The target is a DUF3630 domain-containing protein from Pseudomonas.

Target sequence: MLTIEISEIADWKYFESVAQVLEEGLGGYWKVRNDGLDQRYWDLAVGEQTLTLHLEHYLGISVLIPDNADETAQRVHMLLNVSRSLRG

Starting minibinder sequence: SEEEVRRFVERYVGVTRAIERAFEEGAPPEVISALKEERKEAMREVESTLTLEEFREFMRRVNALL

Co-folded model of the target and the binder:
């Protein structure tokens, strides 16, 4: 899978902010929302693909994307790694 | 594979329980820090090895055990 690191800090409120950005920016819907003791994983359906927003208490927040979803990965980078890396 | 998922679940759950025991027993900070790093590495290995489908099954099993 492709992994995009969002934060080294497992902030639950920030996780929800990122979730909203992804949902609105990609035009998807949440198939699954699981909240555990030390982890959260929410599955966003975008067209034929599903990506996972993951929070692990010691690792932080990341987006997990299927290997064959390069376009989706690029869109996530655009939405979350704002403008600076896009402008060269 | 099913074998990889089972192995990763066992490792991740095991280290999580070790951290809990370390806190309960008042283990030295260096011991707790090493266990936390082991858990982070275990998760990194999961992400670098499993498919996203296998990762979801890994998570389901971990949540059932913890």
């Amino acid at each position: 899978m492709l992994t995009i690191e969002i934060s080294e800090i497992a902030d639950w409120k920030y996780f929800e902010s990122v979730a909203q950005v992804l949902e609105e920016g990609l035009g998807g819907y949440w198939k699954v929302r699981n909240d555990g003791l030390d982890q959260r994983y929410w599955d966003l359906a975008v067209g034929e693909q599903t990506l996972t927003l993951h929070l692990e208490h010691y690792l932080g927040i990341s987006v997990l994307i299927p290997d064959n979803a390069d376009e989706t990965a690029q869109r996530v980078h655009m939405l979350l790694n704002v403008s600076r890396s896009l402008r060269g | 594979s099913e074998e990889e998922v089972r192995r990763f679940v066992e490792r991740y759950v095991g280290v999580t329980r070790a951290i809990e025991r370390a806190f309960e027993e008042g283990a030295p900070p260096e011991v707790i820090s090493a266990l936390k790093e082991e858990r982070k590495e275990a998760m990194r290995e999961v992400e670098s090895t499993l498919t996203l489908e296998e990762f979801r099954e890994f998570m389901r099993r971990v949540n059932a055990l913890l």

All structures and binding outcomes described here are computed predictions, not laboratory measurements.

## Trial 1: Position 50

The starting design serves as the baseline, and the first mutation is L to V at position 50. This loop residue of the binder only grazes target M1. Predicted binding after the mutation is greatly reduced, and the baseline keeps L50. The variant cannot be placed reliably on the target. So slight a contact hardly explains the loss, although the β-branched valine may disturb the shape of the loop.

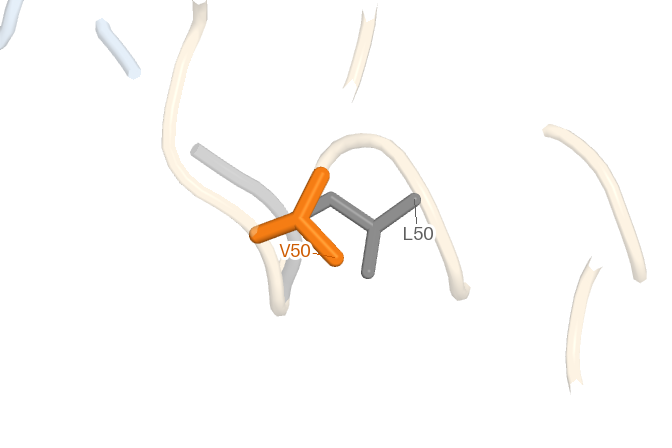
L to V at position 50, with the old side chain gray and the new one orange; target residues, blue in these close-ups, are too distant to appear here. In every panel, a dashed line is a polar contact in that particular model; the text follows the consensus of the predictions, so the two can differ.

## Trial 2: Position 63

Binder N63, in helix 3, forms a hydrogen bond with target Y41. With N to L at position 63, the binder's modelled hold is much looser, so N63 stays. No dependable complex emerges. Leucine is similar in size but has no polar group, which suggests that the amide is what matters here.

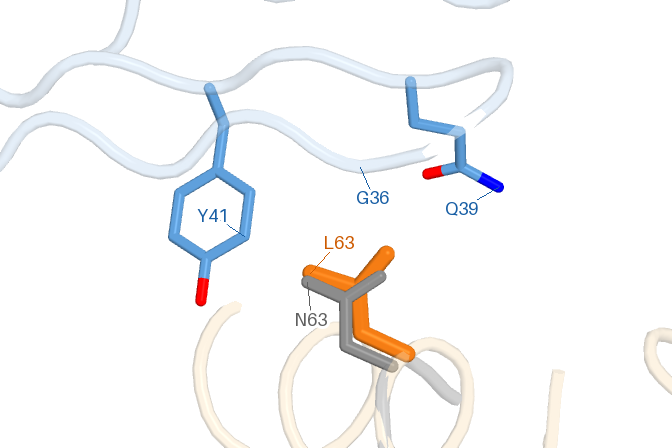
N to L at position 63, beside target G36, Q39 and Y41.

## Trial 3: Position 59

One turn earlier in helix 3, M59 rests against target Q39 and Y41. For M to F at position 59, the prediction is far worse binding, and the mutation is dropped. The binder's position on the target becomes uncertain. Perhaps a rigid, wholly nonpolar ring fits less easily than flexible methionine and offers these polar neighbours nothing in return.

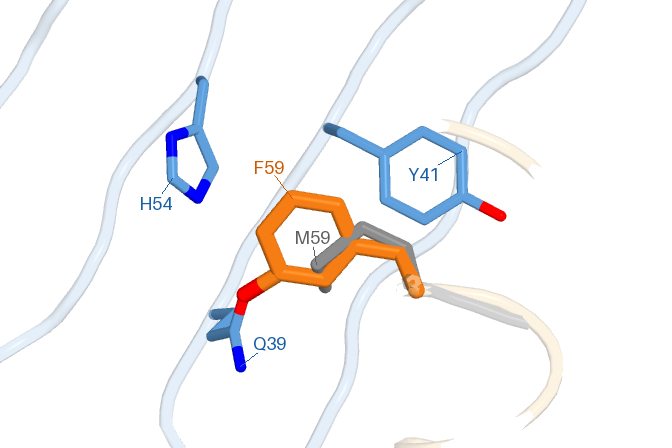
M to F at position 59, with target Q39, Y41 and H54.

## Trial 4: Position 59

The same methionine, lying against target Q39 and Y41, now undergoes M to Y at position 59. Introduced into this binder, the mutation is a predicted improvement, and the variant becomes the baseline.

Y59 keeps both contacts and also packs against target H54 and hydrogen-bonds to it. Elsewhere, binder K40 gains contact with target L59, and binder E47 bonds to target S62. Binder Y12 loses its bond to target Q39, and binder L52 leaves target I65. Tyrosine differs from phenylalanine only by a hydroxyl, so the bond to H54 plausibly makes the ring worth accommodating.

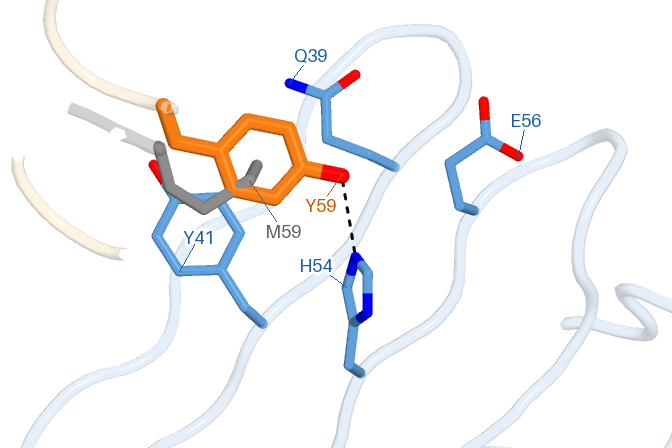
M to Y at position 59, with target Q39, Y41, H54 and E56.

## Trial 5: Position 59

Next, Y to I at position 59 replaces the tyrosine that touches target Q39, Y41 and H54. The computed result is a large loss of binding, and Y59 is retained. The variant has no trustworthy placement. Isoleucine cannot make the hydrogen bond, and its short, branched side chain probably lacks the reach of either tyrosine or methionine.

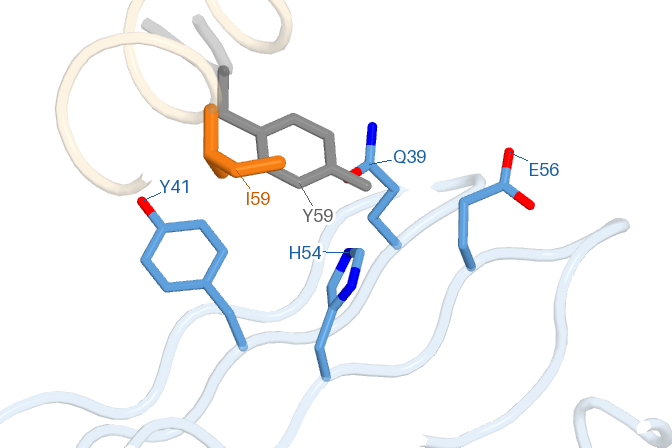
Y to I at position 59, near target Q39, Y41, H54 and E56.

## Trial 6: Positions 39, 55 and 56

Three mutations come together: R to N at position 39, F to T at position 55 and R to S at position 56. In helix 2, R39 forms salt bridges with target D38 and E56 and leans on Y58. In helix 3, F55 contacts target M1, H54 and L64, while R56 pairs with target D43.

After these mutations, the expected affinity is far lower, and none is kept. No reliable binding arrangement is found. Removing both positive charges and an aromatic ring probably costs electrostatic attraction as well as packing, but this trial cannot apportion the loss.

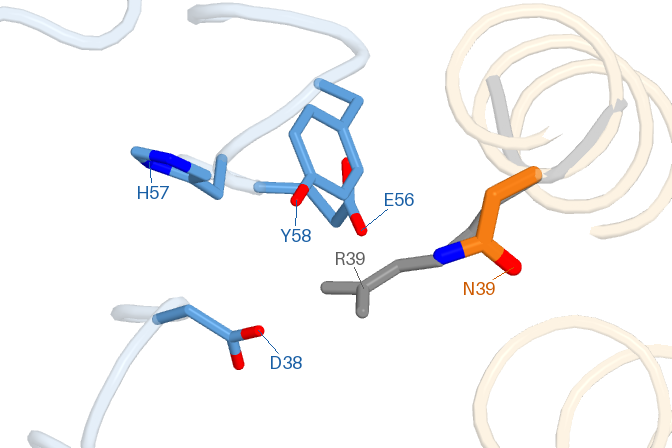
R to N at position 39, overlaid on the earlier design's pose, with target D38, E56, H57 and Y58.

## Trial 7: Position 56

On its own, R to M at position 56 replaces the helix 3 arginine that forms a salt bridge with target D43. Modelled binding falls sharply, so R56 remains. The complex can no longer be predicted with confidence. Methionine is long and flexible but neutral, which points to arginine's charged tip as the important feature.

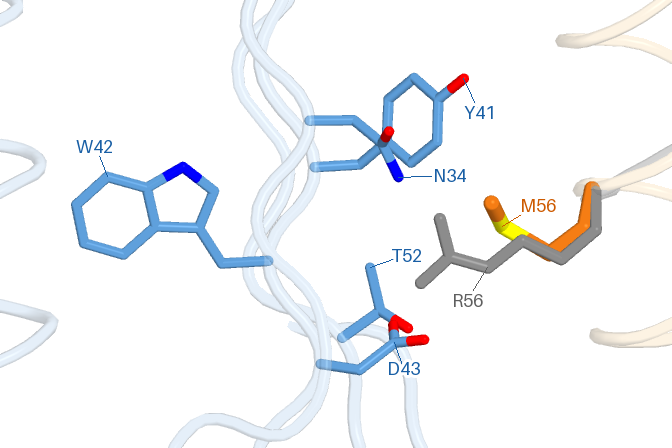
R to M at position 56, overlaid on the earlier design's pose, with target residues including Y41, D43 and T52.

## Trial 8: Position 47

In the baseline, E47 of helix 2 touches target M1 and L64 and hydrogen-bonds to target H54 and S62. With E to Y at position 47, the predicted hold is tighter, and this variant becomes the baseline.

Y47 lies across target strand residues T3, H54, L59, S62 and L64, keeping a hydrogen bond to H54. Binder L52 also regains target I65. This partly hydrophobic patch may prefer a neutral hydrogen-bonding group to a carboxylate, which is costly to withdraw from water.

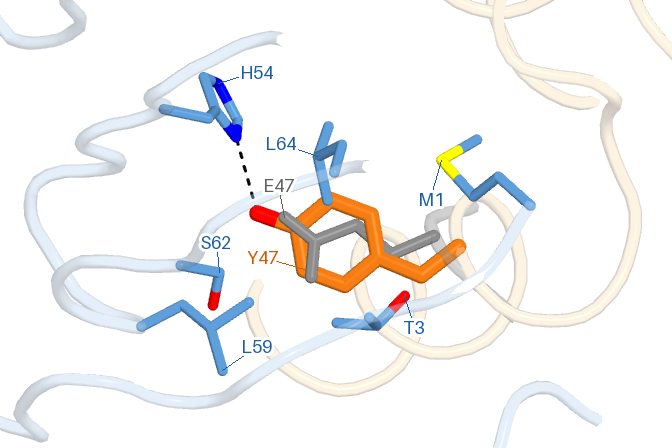
E to Y at position 47, with target M1, T3, H54, L59, S62 and L64.

## Trial 9: Positions 40, 46 and 52

This trial combines K to E at position 40, V to T at position 46 and L to R at position 52. In helix 2, K40 lies against target Y58 and L59, and V46 brushes target M1. In helix 3, L52 nestles among target M1, L64, I65 and P66.

Far worse binding is predicted, and all three are discarded. The variant finds no convincing position on the target. Placing a charge in the nonpolar surroundings of L52 is a plausible cause, though either of the other mutations could contribute.

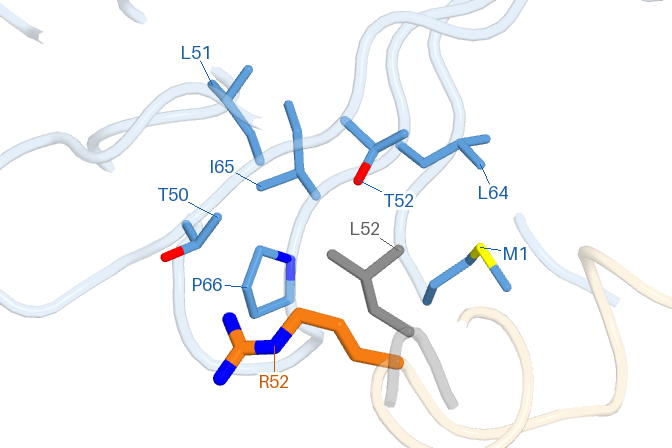
L to R at position 52, overlaid on the earlier design's pose, with target residues including M1, L64, I65 and P66.

## Trial 10: Position 23

F23, in helix 1, makes only glancing contact with target Y58. In this binder, F to R at position 23 is predicted to be neutral, and the baseline stands. R23 forms a hydrogen bond with target Y58. A bond at the edge of an interface competes with water, which may explain why it adds so little.

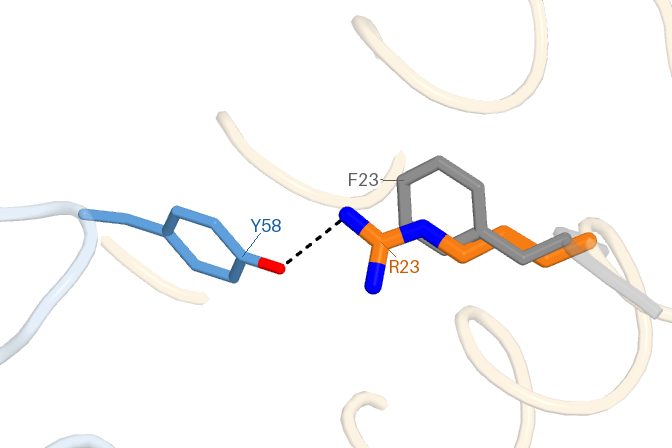
F to R at position 23, beside target Y58.

## Trial 11: Position 39

R to E at position 39 reverses the charge of the helix 2 residue that pairs with target D38 and E56 and rests on Y58. The prediction is a large loss, so R39 is kept. E39 still touches Y58 but puts a negative charge near target E56. Binder Y12 also stops packing against E56, and binder L52 loses target I65. Repulsion probably compounds the loss of the salt bridges.

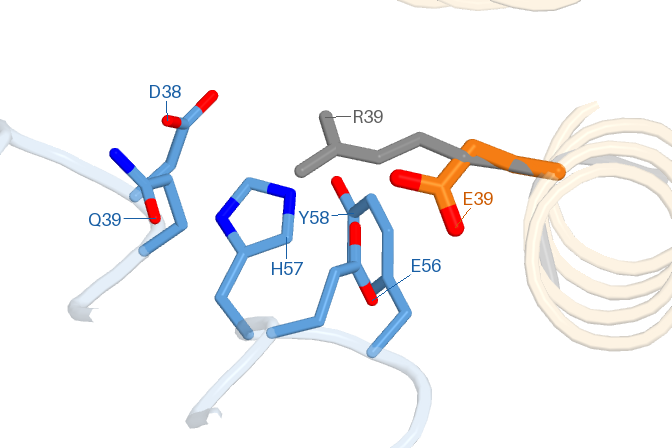
R to E at position 39, with target D38, Q39, E56, H57 and Y58.

## Trial 12: Position 48

S48, in helix 2, has no consistent contact with the target. After S to Q at position 48, the computed affinity is about the same, and the baseline keeps serine. Glutamine finds no lasting partner either, so the position appears to contribute little to the interface.

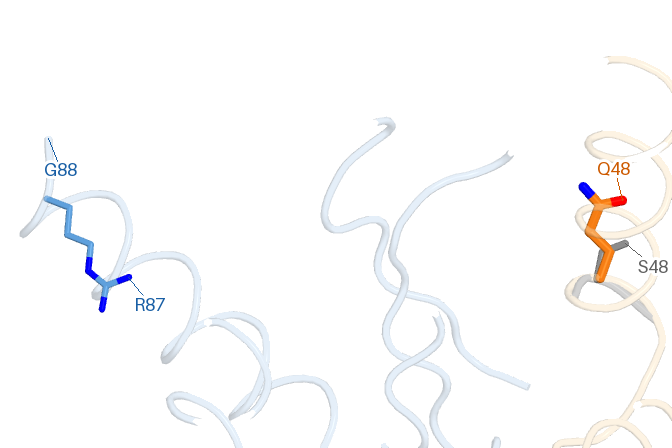
S to Q at position 48, with target R87 and G88.

## Trial 13: Position 12

Y12, in helix 1, packs against target Q39 and E56 and, in the current baseline, hydrogen-bonds to both. Predicted binding after Y to H at position 12 is reduced, and Y12 stays. H12 merely skims E56. Histidine can form hydrogen bonds, but it is probably too short to reach the partners of the tyrosine hydroxyl.

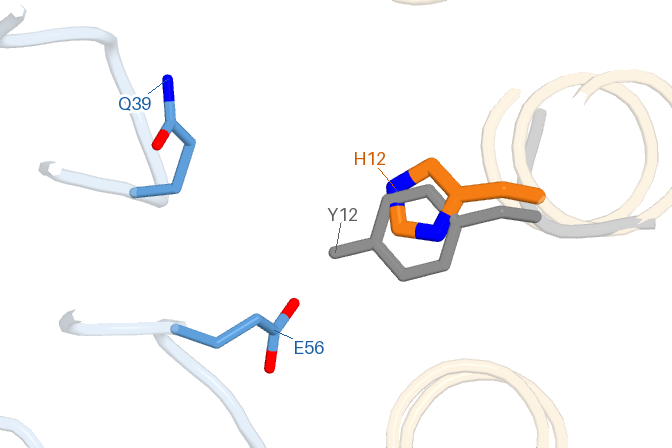
Y to H at position 12, with target Q39 and E56.

## Trial 14: Position 39

R to A at position 39 puts a methyl group in place of the side chain that engages target D38, E56 and Y58. The modelled hold is looser, and the mutation is not kept.

A39 touches Y58 but forms no salt bridges. Binder F55 and R56 gain contact with target Y41, and binder Y59 bonds to target N34, apparently without making up the difference. The loss is milder than with glutamate, consistent with removing an attraction without adding a repulsion.

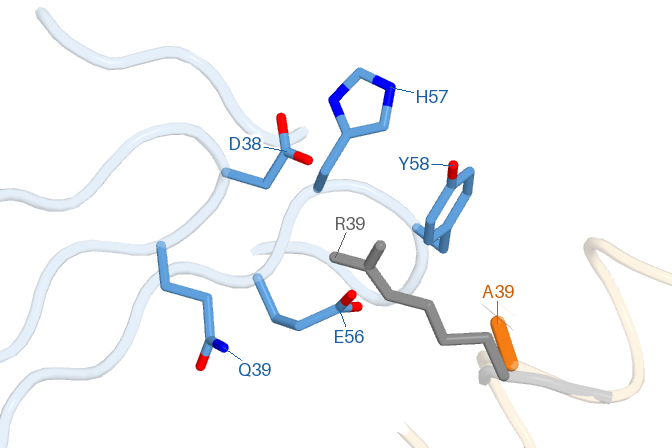
R to A at position 39, near target D38, Q39, E56, H57 and Y58.

## Trial 15: Position 39

R to S at position 39 offers a small polar group to the arginine's partners, target D38, E56 and Y58. Worse binding is expected, and the baseline is unchanged. S39 makes only faint contact with E56 and Y58. Polarity alone seems no substitute for length and positive charge.

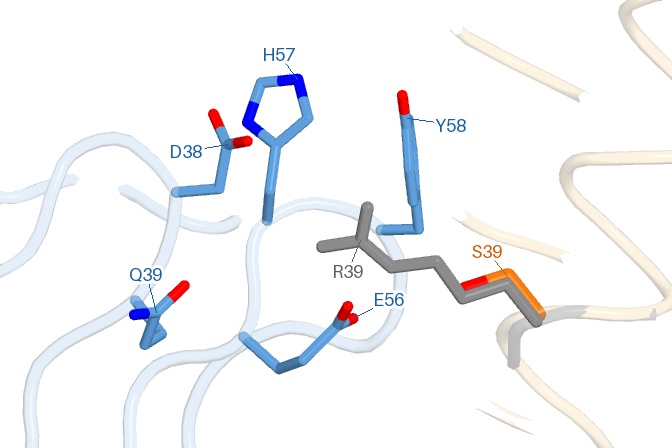
R to S at position 39, near target D38, Q39, E56, H57 and Y58.

## Trial 16: Position 47

Binder Y47 covers target T3, H54, L59, S62 and L64 and bonds to H54. Introduced here, Y to Q at position 47 is a roughly neutral change for predicted binding, so Y47 remains.

Q47 hydrogen-bonds to target H54 and S62 and touches L64. Binder N63 gains a bond to target Q39, while binder L52 loses target I65. Since glutamine does about as well with less packing, the gain in trial 8 may owe more to removing the charge than to adding a ring.

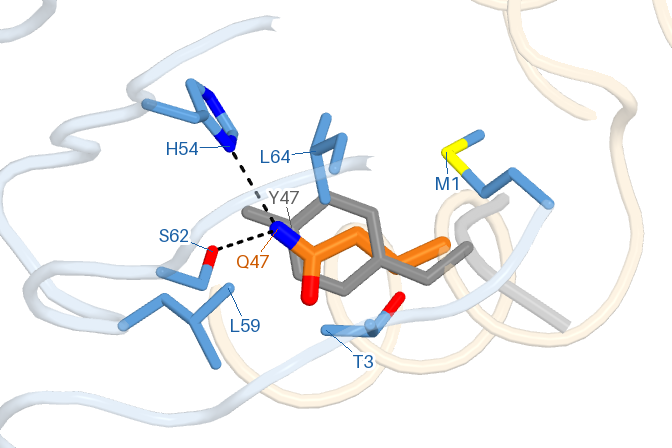
Y to Q at position 47, with target M1, T3, H54, L59, S62 and L64.

## Trial 17: Position 12

Y to T at position 12 exchanges the tyrosine bonded to target Q39 and E56 for another hydroxyl-bearing residue. The computed outcome is a large loss, and Y12 is retained. T12 makes no sustained contact, and binder R39 loses its salt bridge to target D38. Threonine is shorter than histidine and fares worse, supporting the idea that reach matters here.

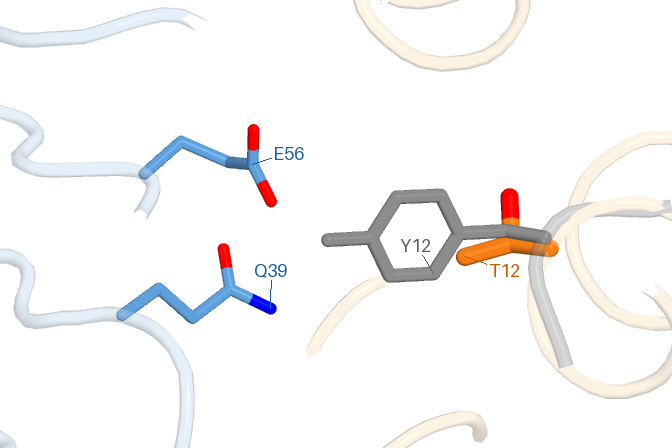
Y to T at position 12, with target Q39 and E56.

## Trial 18: Positions 21, 55 and 59

The mutations are R to E at position 21, F to W at position 55 and Y to M at position 59. R21, in helix 1, has no regular target partner. In helix 3, F55 touches target M1, H54 and L64, while Y59 touches target Q39 and Y41 but in this baseline no longer bonds to H54. After the three mutations, the predicted affinity is higher, and the variant becomes the baseline.

W55 keeps the phenylalanine's contacts and extends to target Y41 and T52. M59 still meets target Q39 and Y41, and E21 stays out of steady contact. Binder Y12 and M43 stop packing against target E56. The broader tryptophan ring is a plausible source of the gain, but no trial isolates it.

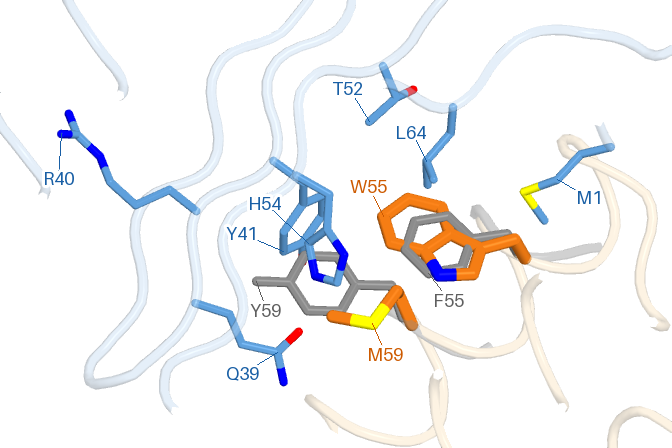
F to W at position 55 and Y to M at position 59, with target residues including M1, Q39, Y41, T52, H54 and L64.

## The resulting design

The variant from trial 18 is the best overall and is predicted to bind far better than the starting design, with a confidently modelled interface. It carries E21, Y47 and W55, while position 59 has returned to methionine.

Final sequence: SEEEVRRFVERYVGVTRAIEEAFEEGAPPEVISALKEERKEAMREVYSTLTLEEWREFMRRVNALL

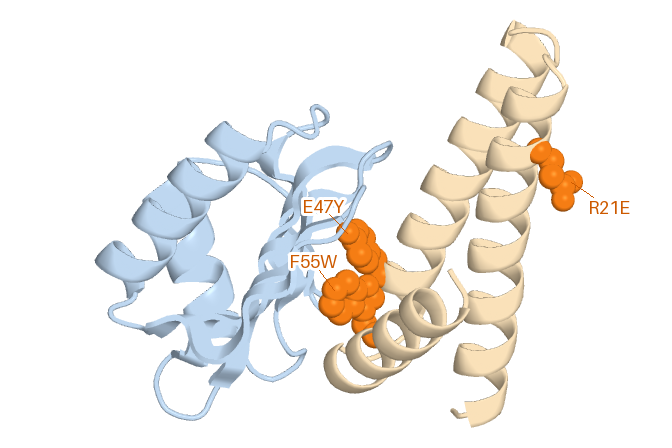
The final complex, with the target pale blue, the binder pale orange and the side chains that differ from the start as orange spheres.

## What the target wants

The predictions favor long, positive side chains opposite the target's acids: binder R39 for D38 and E56, and binder R56 for D43. They also favor well-placed hydrogen bonds, from binder Y12 to target Q39 and E56 and from binder N63 to target Y41.

Over the target's strands, binder position 47 does best with a neutral hydrogen-bonding residue, tyrosine or glutamine, and position 59 with methionine or tyrosine. Leucine is preferred to valine at loop position 50. The best design also sets L52 and a large aromatic residue at position 55 against target M1 and L64, although these two positions are varied only alongside others.

The changes to avoid are a small or, especially, acidic residue at position 39, a shorter residue at 12, nonpolar replacements at 56 or 63, and phenylalanine or isoleucine at 59. The peripheral mutations at positions 23 and 48 bring no predicted benefit.